The starting design was a helical minibinder of 94 residues that lay with its second and third helices across the strands and loops of its target, a fibronectin type-III domain-containing protein from Desulfosarcina. All structures and binding effects described here came from computation, not experiment.

Target sequence: MPPKAAPLPAVALTYRLDGASVQLQWEMASDLSNKQARQATFTIYRSRRDLSEGACDDCPLVFEKVTTQPFVQTGGNRFSSVETLDSGYGYAFKVRLEIRGQAGADSNTVRFEYPFVGQSSDKETP

Starting binder: GRLDGAERSLEAIEEELIELDRKGKITIKQAQEVGEKMLAVMATIMELVDELSDEEYEFAQGIMAMMVVMHAASFRGELLDRDFMRRLRRRFLQ

The predicted pose of the binder on its target:
Amino acid sequence: MPPKAAPLPAVALTYRLDGASVQLQWEMASDLSNKQARQATFTIYRSRRDLSEGACDDCPLVFEKVTTQPFVQTGGNRFSSVETLDSGYGYAFKVRLEIRGQAGADSNTVRFEYPFVGQSSDKETP
Amino acid sequence: GRLDGAERSLEAIEEELIELDRKGKITIKQAQEVGEKMLAVMATIMELVDELSDEEYEFAQGIMAMMVVMHAASFRGELLDRDFMRRLRRRFLQ
């Protein structure tokens, strides 16, 4: 019987809005070994809800995968991704680390509203 | 070396971003299209990752980190000129 794998490090997520995009940034609580890092990926999950449908504090968030990227450090144990936003939605994002099919716990969830008209990611504007 | 293709692809992406920025504000669609090219380069690197020496892996990490930062900067409307690319290379590739 193979030994039980140790739990993967916790992931802490923050965000910043920048026009019609969100910059997601996250940190890990502890380092990965070099072998683990080579086989690691992050998956970014998004949930969104049309703001015209009114508030629903009790509705469960339904997440979908929007980006998978390799384990790439841009400073210390820090990581980042950029996601585009469509106008008129409330958004939630979370990030999950995975190594060789072993998934870590989800990060905290970040939530915000993007109500602005004319800044949809489907709109081709400068 | 094994990463020569990835390095040439990085150089091509650098030049594309410099040219787009010189011509005016990089659009969201342009930034997304460049991001797809970056993801393709990263996928090629990851196909090789188990065969890389530690030194090669550190260089591959630099290539990918530089692309992540360039991609984020393209959405923020930062000036993406040769000085910007030189600073990133110094930071991530030596």

Binder Val49, Leu52 and Ser53 made backbone hydrogen bonds to target Arg38, while Asp54 paired with its charge and Tyr57 lay against it. Binder Met42, Met46 and Met64 covered target Pro70, and Gln61, Val68, Val69, Arg91 and Phe92 met the target loop from Phe71 to Thr74. Binder Ile28, Gln32 and Phe75 gathered around target Thr84. Each mutant carried three swaps in the working design, meaning the best binder so far.

The Gln32Met, Tyr57Phe and Gln61Glu swaps compromised predicted affinity. Phe57 still lay against target Arg38, but hydrogen bonds to target Thr84 and the Phe71 backbone disappeared, and the binder shifted. Losing these polar anchors may have loosened it.

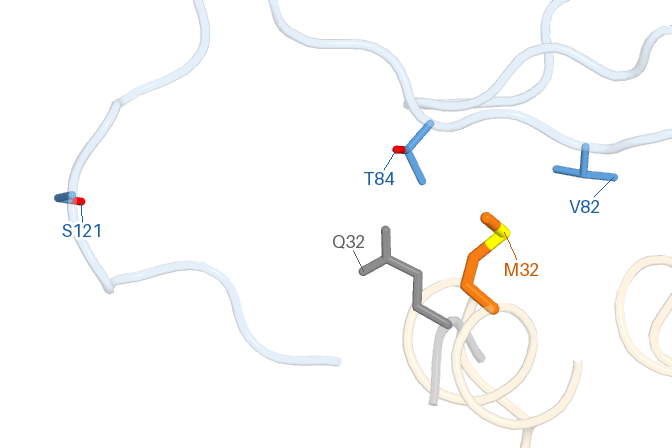
Gln32Met is shown with the old side chain gray, the new one orange, and target Val82, Thr84 and Ser121 blue. Dashes in these pictures mark polar contacts in a single prediction; the description keeps to bonds found in a majority of the models.

The Ala65Thr, Arg76Ile and Arg91Asn mutant was predicted to bind far less tightly than the working design. Thr65 in helix 3 settled against target Val72 and Thr74, while binder positions 91 and 92 both let go of Thr74, suggesting that helix 4 had disengaged.

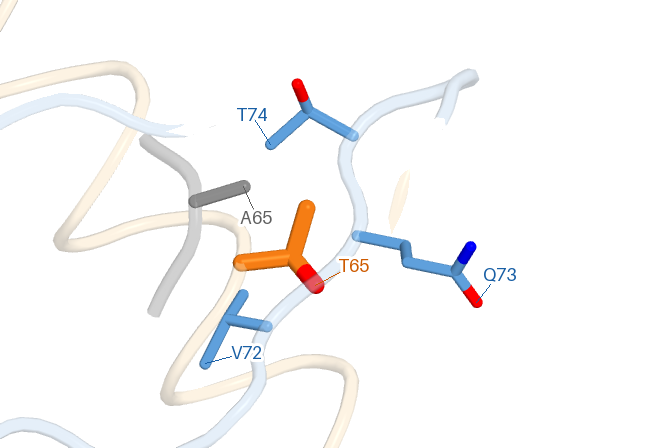
Ala65Thr is shown with target Val72, Gln73 and Thr74.

For Met42Arg, Ser53Tyr and Arg91Lys, computed affinity fell sharply. Arg42 in helix 2 gained a hydrogen bond to the target Thr68 backbone, which apparently did not compensate for those lost from position 53 to target Arg38 and from position 91 to target Thr74.

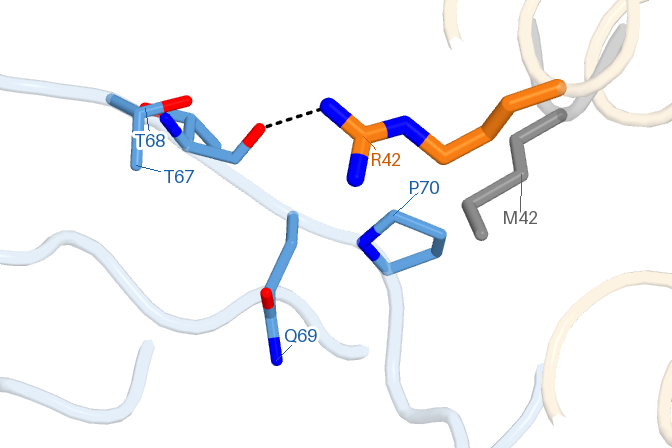
Met42Arg is shown with target Thr67, Thr68, Gln69 and Pro70.

The Asp54Arg, Phe75Ile and Phe92Gln swaps reduced predicted affinity. Ile75 kept the old ring's partners, and Gln92 traded packing on target Thr74 for a hydrogen bond to its backbone. The charge reversal at position 54 removed the salt bridge to target Arg38, a plausible cost.

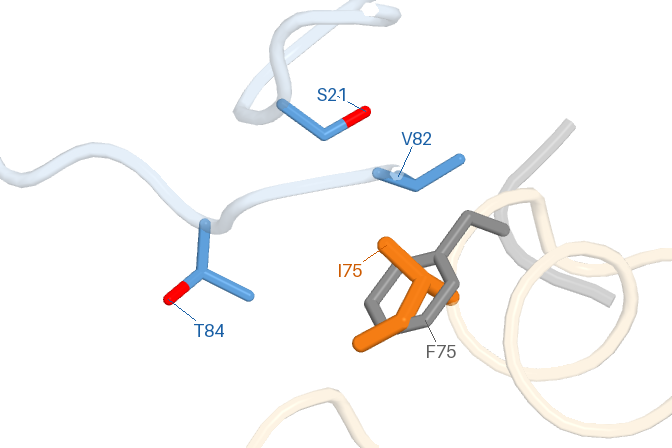
Phe75Ile is shown with target Ser21, Val82 and Thr84.

The Asp54Ile, Tyr57Trp and Ala72Glu mutant formed a weaker modelled complex. Trp57 stayed against target Arg38 and Glu72 gained a hydrogen bond to target Ser80, but uncharged Ile54 gave up the salt bridge, perhaps outweighing that gain.

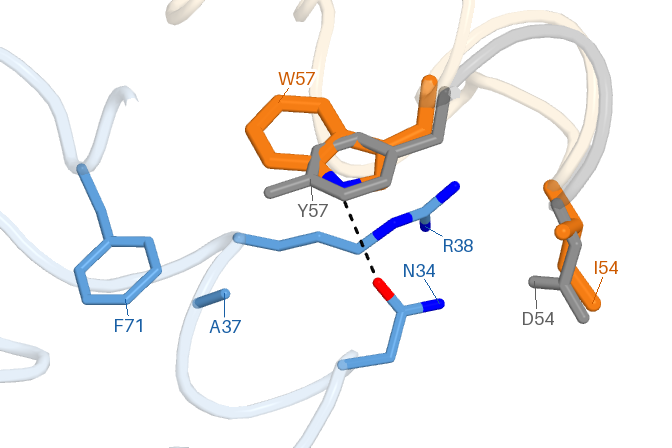
Tyr57Trp and Asp54Ile are shown with target Asn34, Ala37, Arg38 and Phe71.

With Asp21Asn, Lys29Arg and Arg76Asn, computed affinity stayed about level, and the swaps were not kept. Positions 21 and 29 had no lasting contact before or after, and position 76 only grazed the target, which probably left little to change.

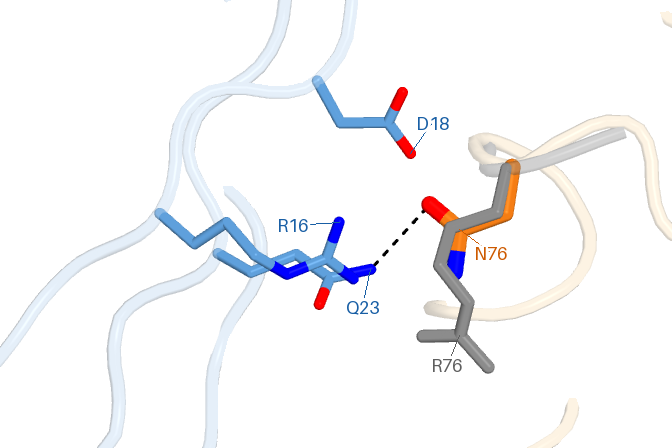
Arg76Asn is shown with target Arg16, Asp18 and Gln23.

The Tyr57Phe, Ala65Val and Arg76Tyr swaps severely compromised predicted affinity. Val65 met target Val72 and Tyr76 hydrogen-bonded to target Gln23, yet binder Arg91 and Phe92 lost target Thr74. As with threonine, a branched side chain at position 65 may have displaced the neighboring contacts.

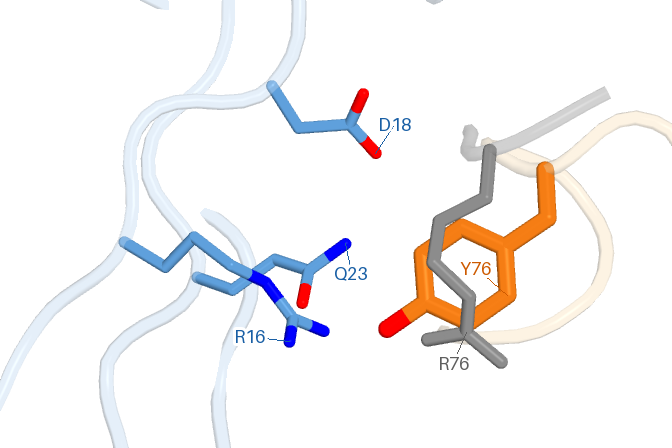
Arg76Tyr is shown with target Arg16, Asp18 and Gln23.

The Ala65Met, Arg91Gln and Phe92Val mutant was expected to bind less tightly. Met65 only brushed the target loop, and the shorter Gln91 and Val92 no longer held target Thr74. A new contact between binder Phe75 and target Ser21 seemed insufficient to compensate.

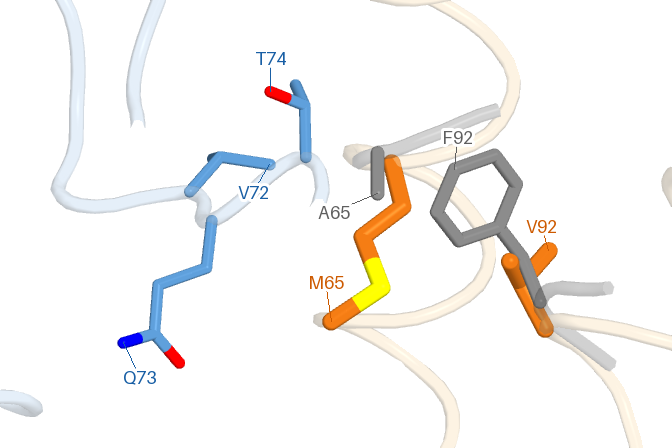
Ala65Met and Phe92Val are shown with target Val72, Gln73 and Thr74.

For Met42Trp, Ser53Glu and Tyr57Trp, computed affinity dropped steeply. The tryptophans retained target Pro70 and Arg38, but binder positions 53 and 61 lost their hydrogen bonds, and Phe75 left target Thr84. The larger rings may have hindered close seating.

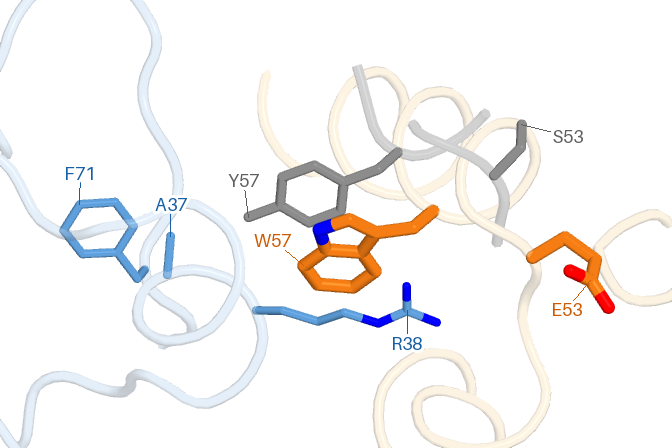
Tyr57Trp and Ser53Glu are shown with target Ala37, Arg38 and Phe71.

The Ile28His, Leu52Phe and Gln61Glu swaps greatly reduced predicted affinity. The original residues had engaged target Thr84, Arg38 and Phe71, respectively. The mutant could not be placed reliably, so its contacts offered no explanation.

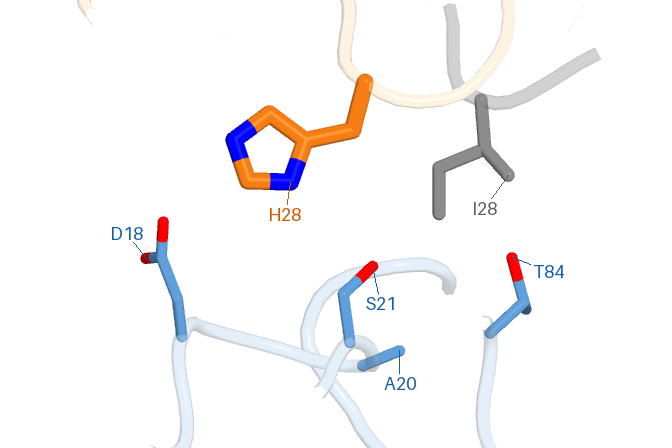
Ile28His is shown with target Asp18, Ala20, Ser21 and Thr84.

The Leu52Arg, Asp54Ser and Arg91Lys mutant was predicted to bind more weakly. Target Arg38 lost its salt bridge and its hydrogen bonds to the binder backbone at positions 49 and 52, while Lys91 failed to hold target Thr74. Removing an acid and adding a base probably made this region less welcoming to the target's arginine.

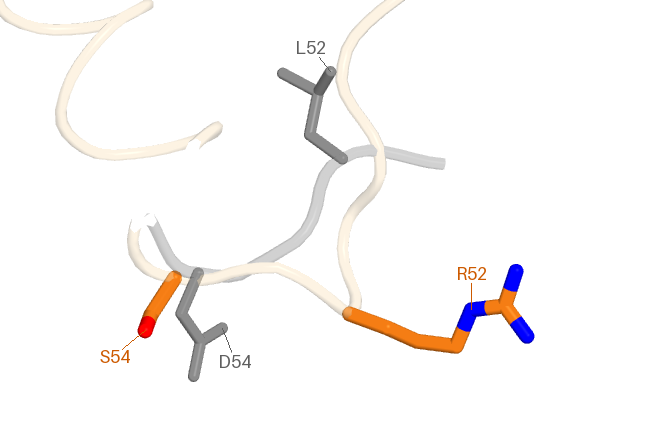
Leu52Arg and Asp54Ser are shown with the old binder overlaid on the new pose and no target residue near enough to draw.

With Thr27Leu, Leu52Glu and Val68Tyr, computed affinity was far lower. Position 27 remained out of contact. Tyr68 engaged target Gln69 in place of Val72 and Thr74, the binder shifted, and its positions 49 and 52 lost their bonds to target Arg38. Tyrosine may have been too large for the valine's site.

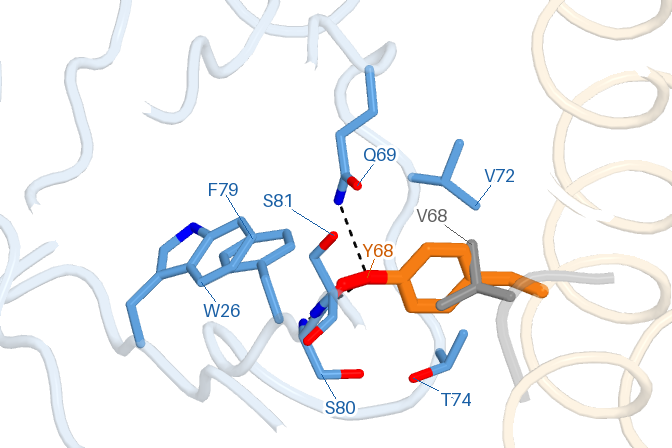
Val68Tyr is shown with nearby target residues, including Gln69, Val72 and Thr74.

The Met46Phe, Ala65Gly and Arg91Asn swaps left predicted affinity about unchanged and were not adopted. Phe46 in helix 2 kept target Pro70 and added Gln39, Ala40 and Thr41, while Gly65 remained marginal. The broader packing may have offset the bond lost between position 91 and target Thr74.

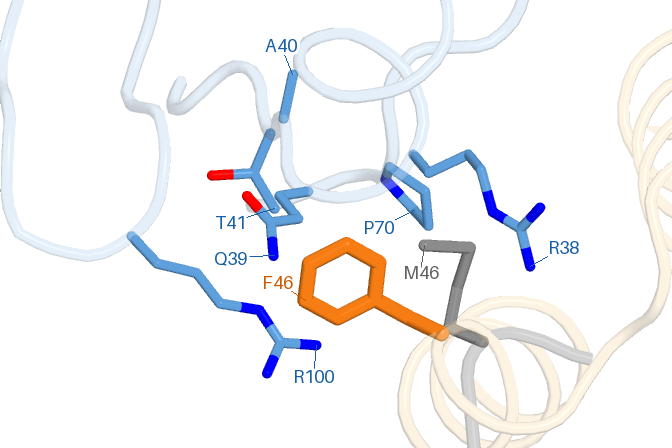
Met46Phe is shown with target Arg38, Gln39, Ala40, Thr41, Pro70 and Arg100.

The Ile28Leu, Asp54Asn and Gln61Met mutant formed a much weaker modelled complex. Leu28 still touched target Thr84, but neutral Asn54 offered target Arg38 only a hydrogen bond, and nonpolar Met61 lost the bond to the target Phe71 backbone. Both polar losses plausibly contributed.

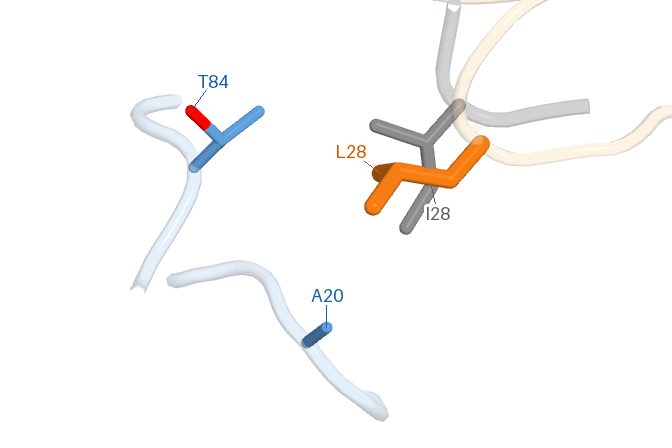
Ile28Leu is shown with target Ala20 and Thr84.

For Asp50His, Leu52Asp and Val68Leu, computed affinity was essentially flat, so the starting binder remained the working design. Position 50 stayed out of contact, and Leu68 kept target Val72 while exchanging Thr74 for Gln69. Binder positions 49 and 52 lost their backbone bonds to target Arg38, suggesting that these were dispensable here.

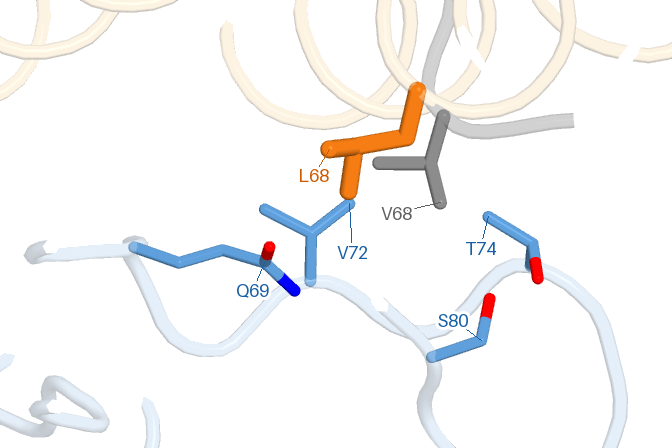
Val68Leu is shown with target Gln69, Val72, Thr74 and Ser80.

The Lys29Glu, Gly35Lys and Ala72Glu swaps boosted predicted affinity, and all three entered the working design. Where glycine had offered no side chain, Lys35 reached from helix 2 to hydrogen-bond with target Ser81 and the Val82 backbone and form a salt bridge with Glu83. Glu72 bonded to target Ser80, Glu29 made no lasting contact, and binder Gln32 lost its bond to target Thr84. Polar pairing along this strand probably helped, although Glu72 had also appeared in a mutant with lower predicted affinity.

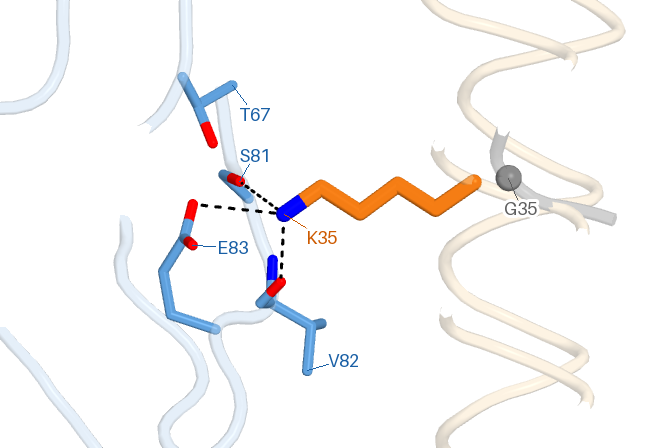
Gly35Lys is shown with target Thr67, Ser81, Val82 and Glu83.

The Arg8Glu, Ile28Ala and His71Glu mutant was predicted to bind more tightly than that working design and replaced it. Glu71 in helix 3 kept the histidine's contact with target Val82, adding a bond to its backbone and packing against Ser81. The smaller Ala28 retained target Ala20 but released Thr84, and binder Phe75 left Thr84 for target Arg16, Asp18 and Ser21. Glu8 made no lasting contact, so the gain may have come from the added bond and the repacked ring.

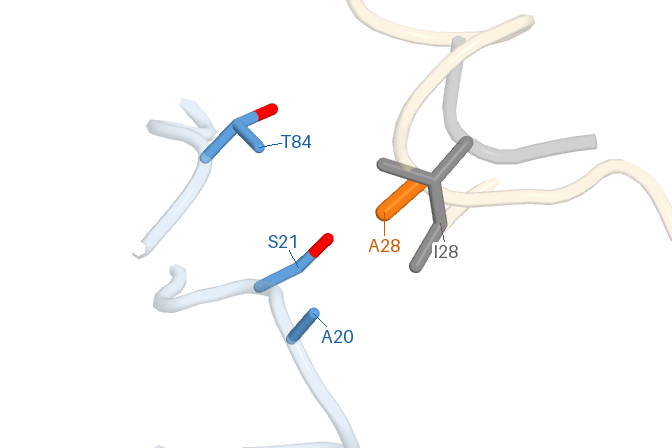
Ile28Ala is shown with target Ala20, Ser21 and Thr84.

The best design overall thus carried Arg8Glu, Ile28Ala, Lys29Glu, Gly35Lys, His71Glu and Ala72Glu, and was predicted to bind far better than the start. In its confidently modelled interface, Lys35 retained only the bond to target Ser81, Gln32 again bonded to target Thr84, and Asp50 formed a salt bridge with target Arg100.

Final binder: GRLDGAEESLEAIEEELIELDRKGKITAEQAQEVKEKMLAVMATIMELVDELSDEEYEFAQGIMAMMVVMEEASFRGELLDRDFMRRLRRRFLQ

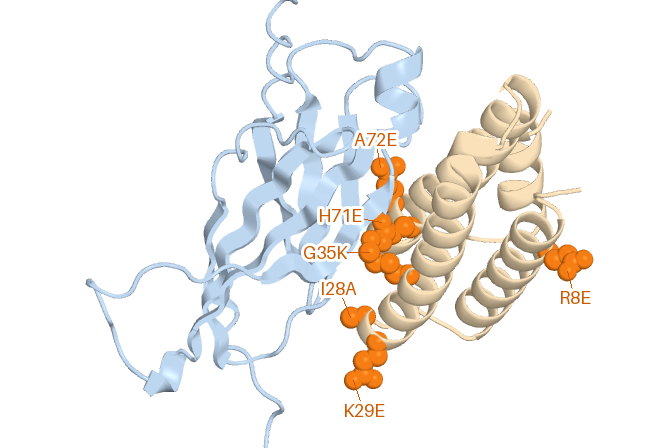
The final complex is shown with the target pale blue, the binder pale orange, and side chains that differ from the start as orange spheres.

Because swaps were never tested singly, the preferences of individual positions remained inferences. The predictions favored a binder that met target Arg38 with an acid at position 54 and tyrosine at 57, covered target Pro70 with methionine at 42 and nonpolar side chains at 46 and 64, and held the following target loop with Gln61, a modest aliphatic residue at 68 and Phe92. They further favored lysine at 35 and glutamates at 71 and 72 along target Ser80 to Val82, with a small residue at 28 and phenylalanine at 75 over the adjoining target surface. They disfavored mutants that removed the acid at 54 or the amide at 61, placed threonine or valine at 65, put large rings at 42 or 68, or detached both 91 and 92 from target Thr74.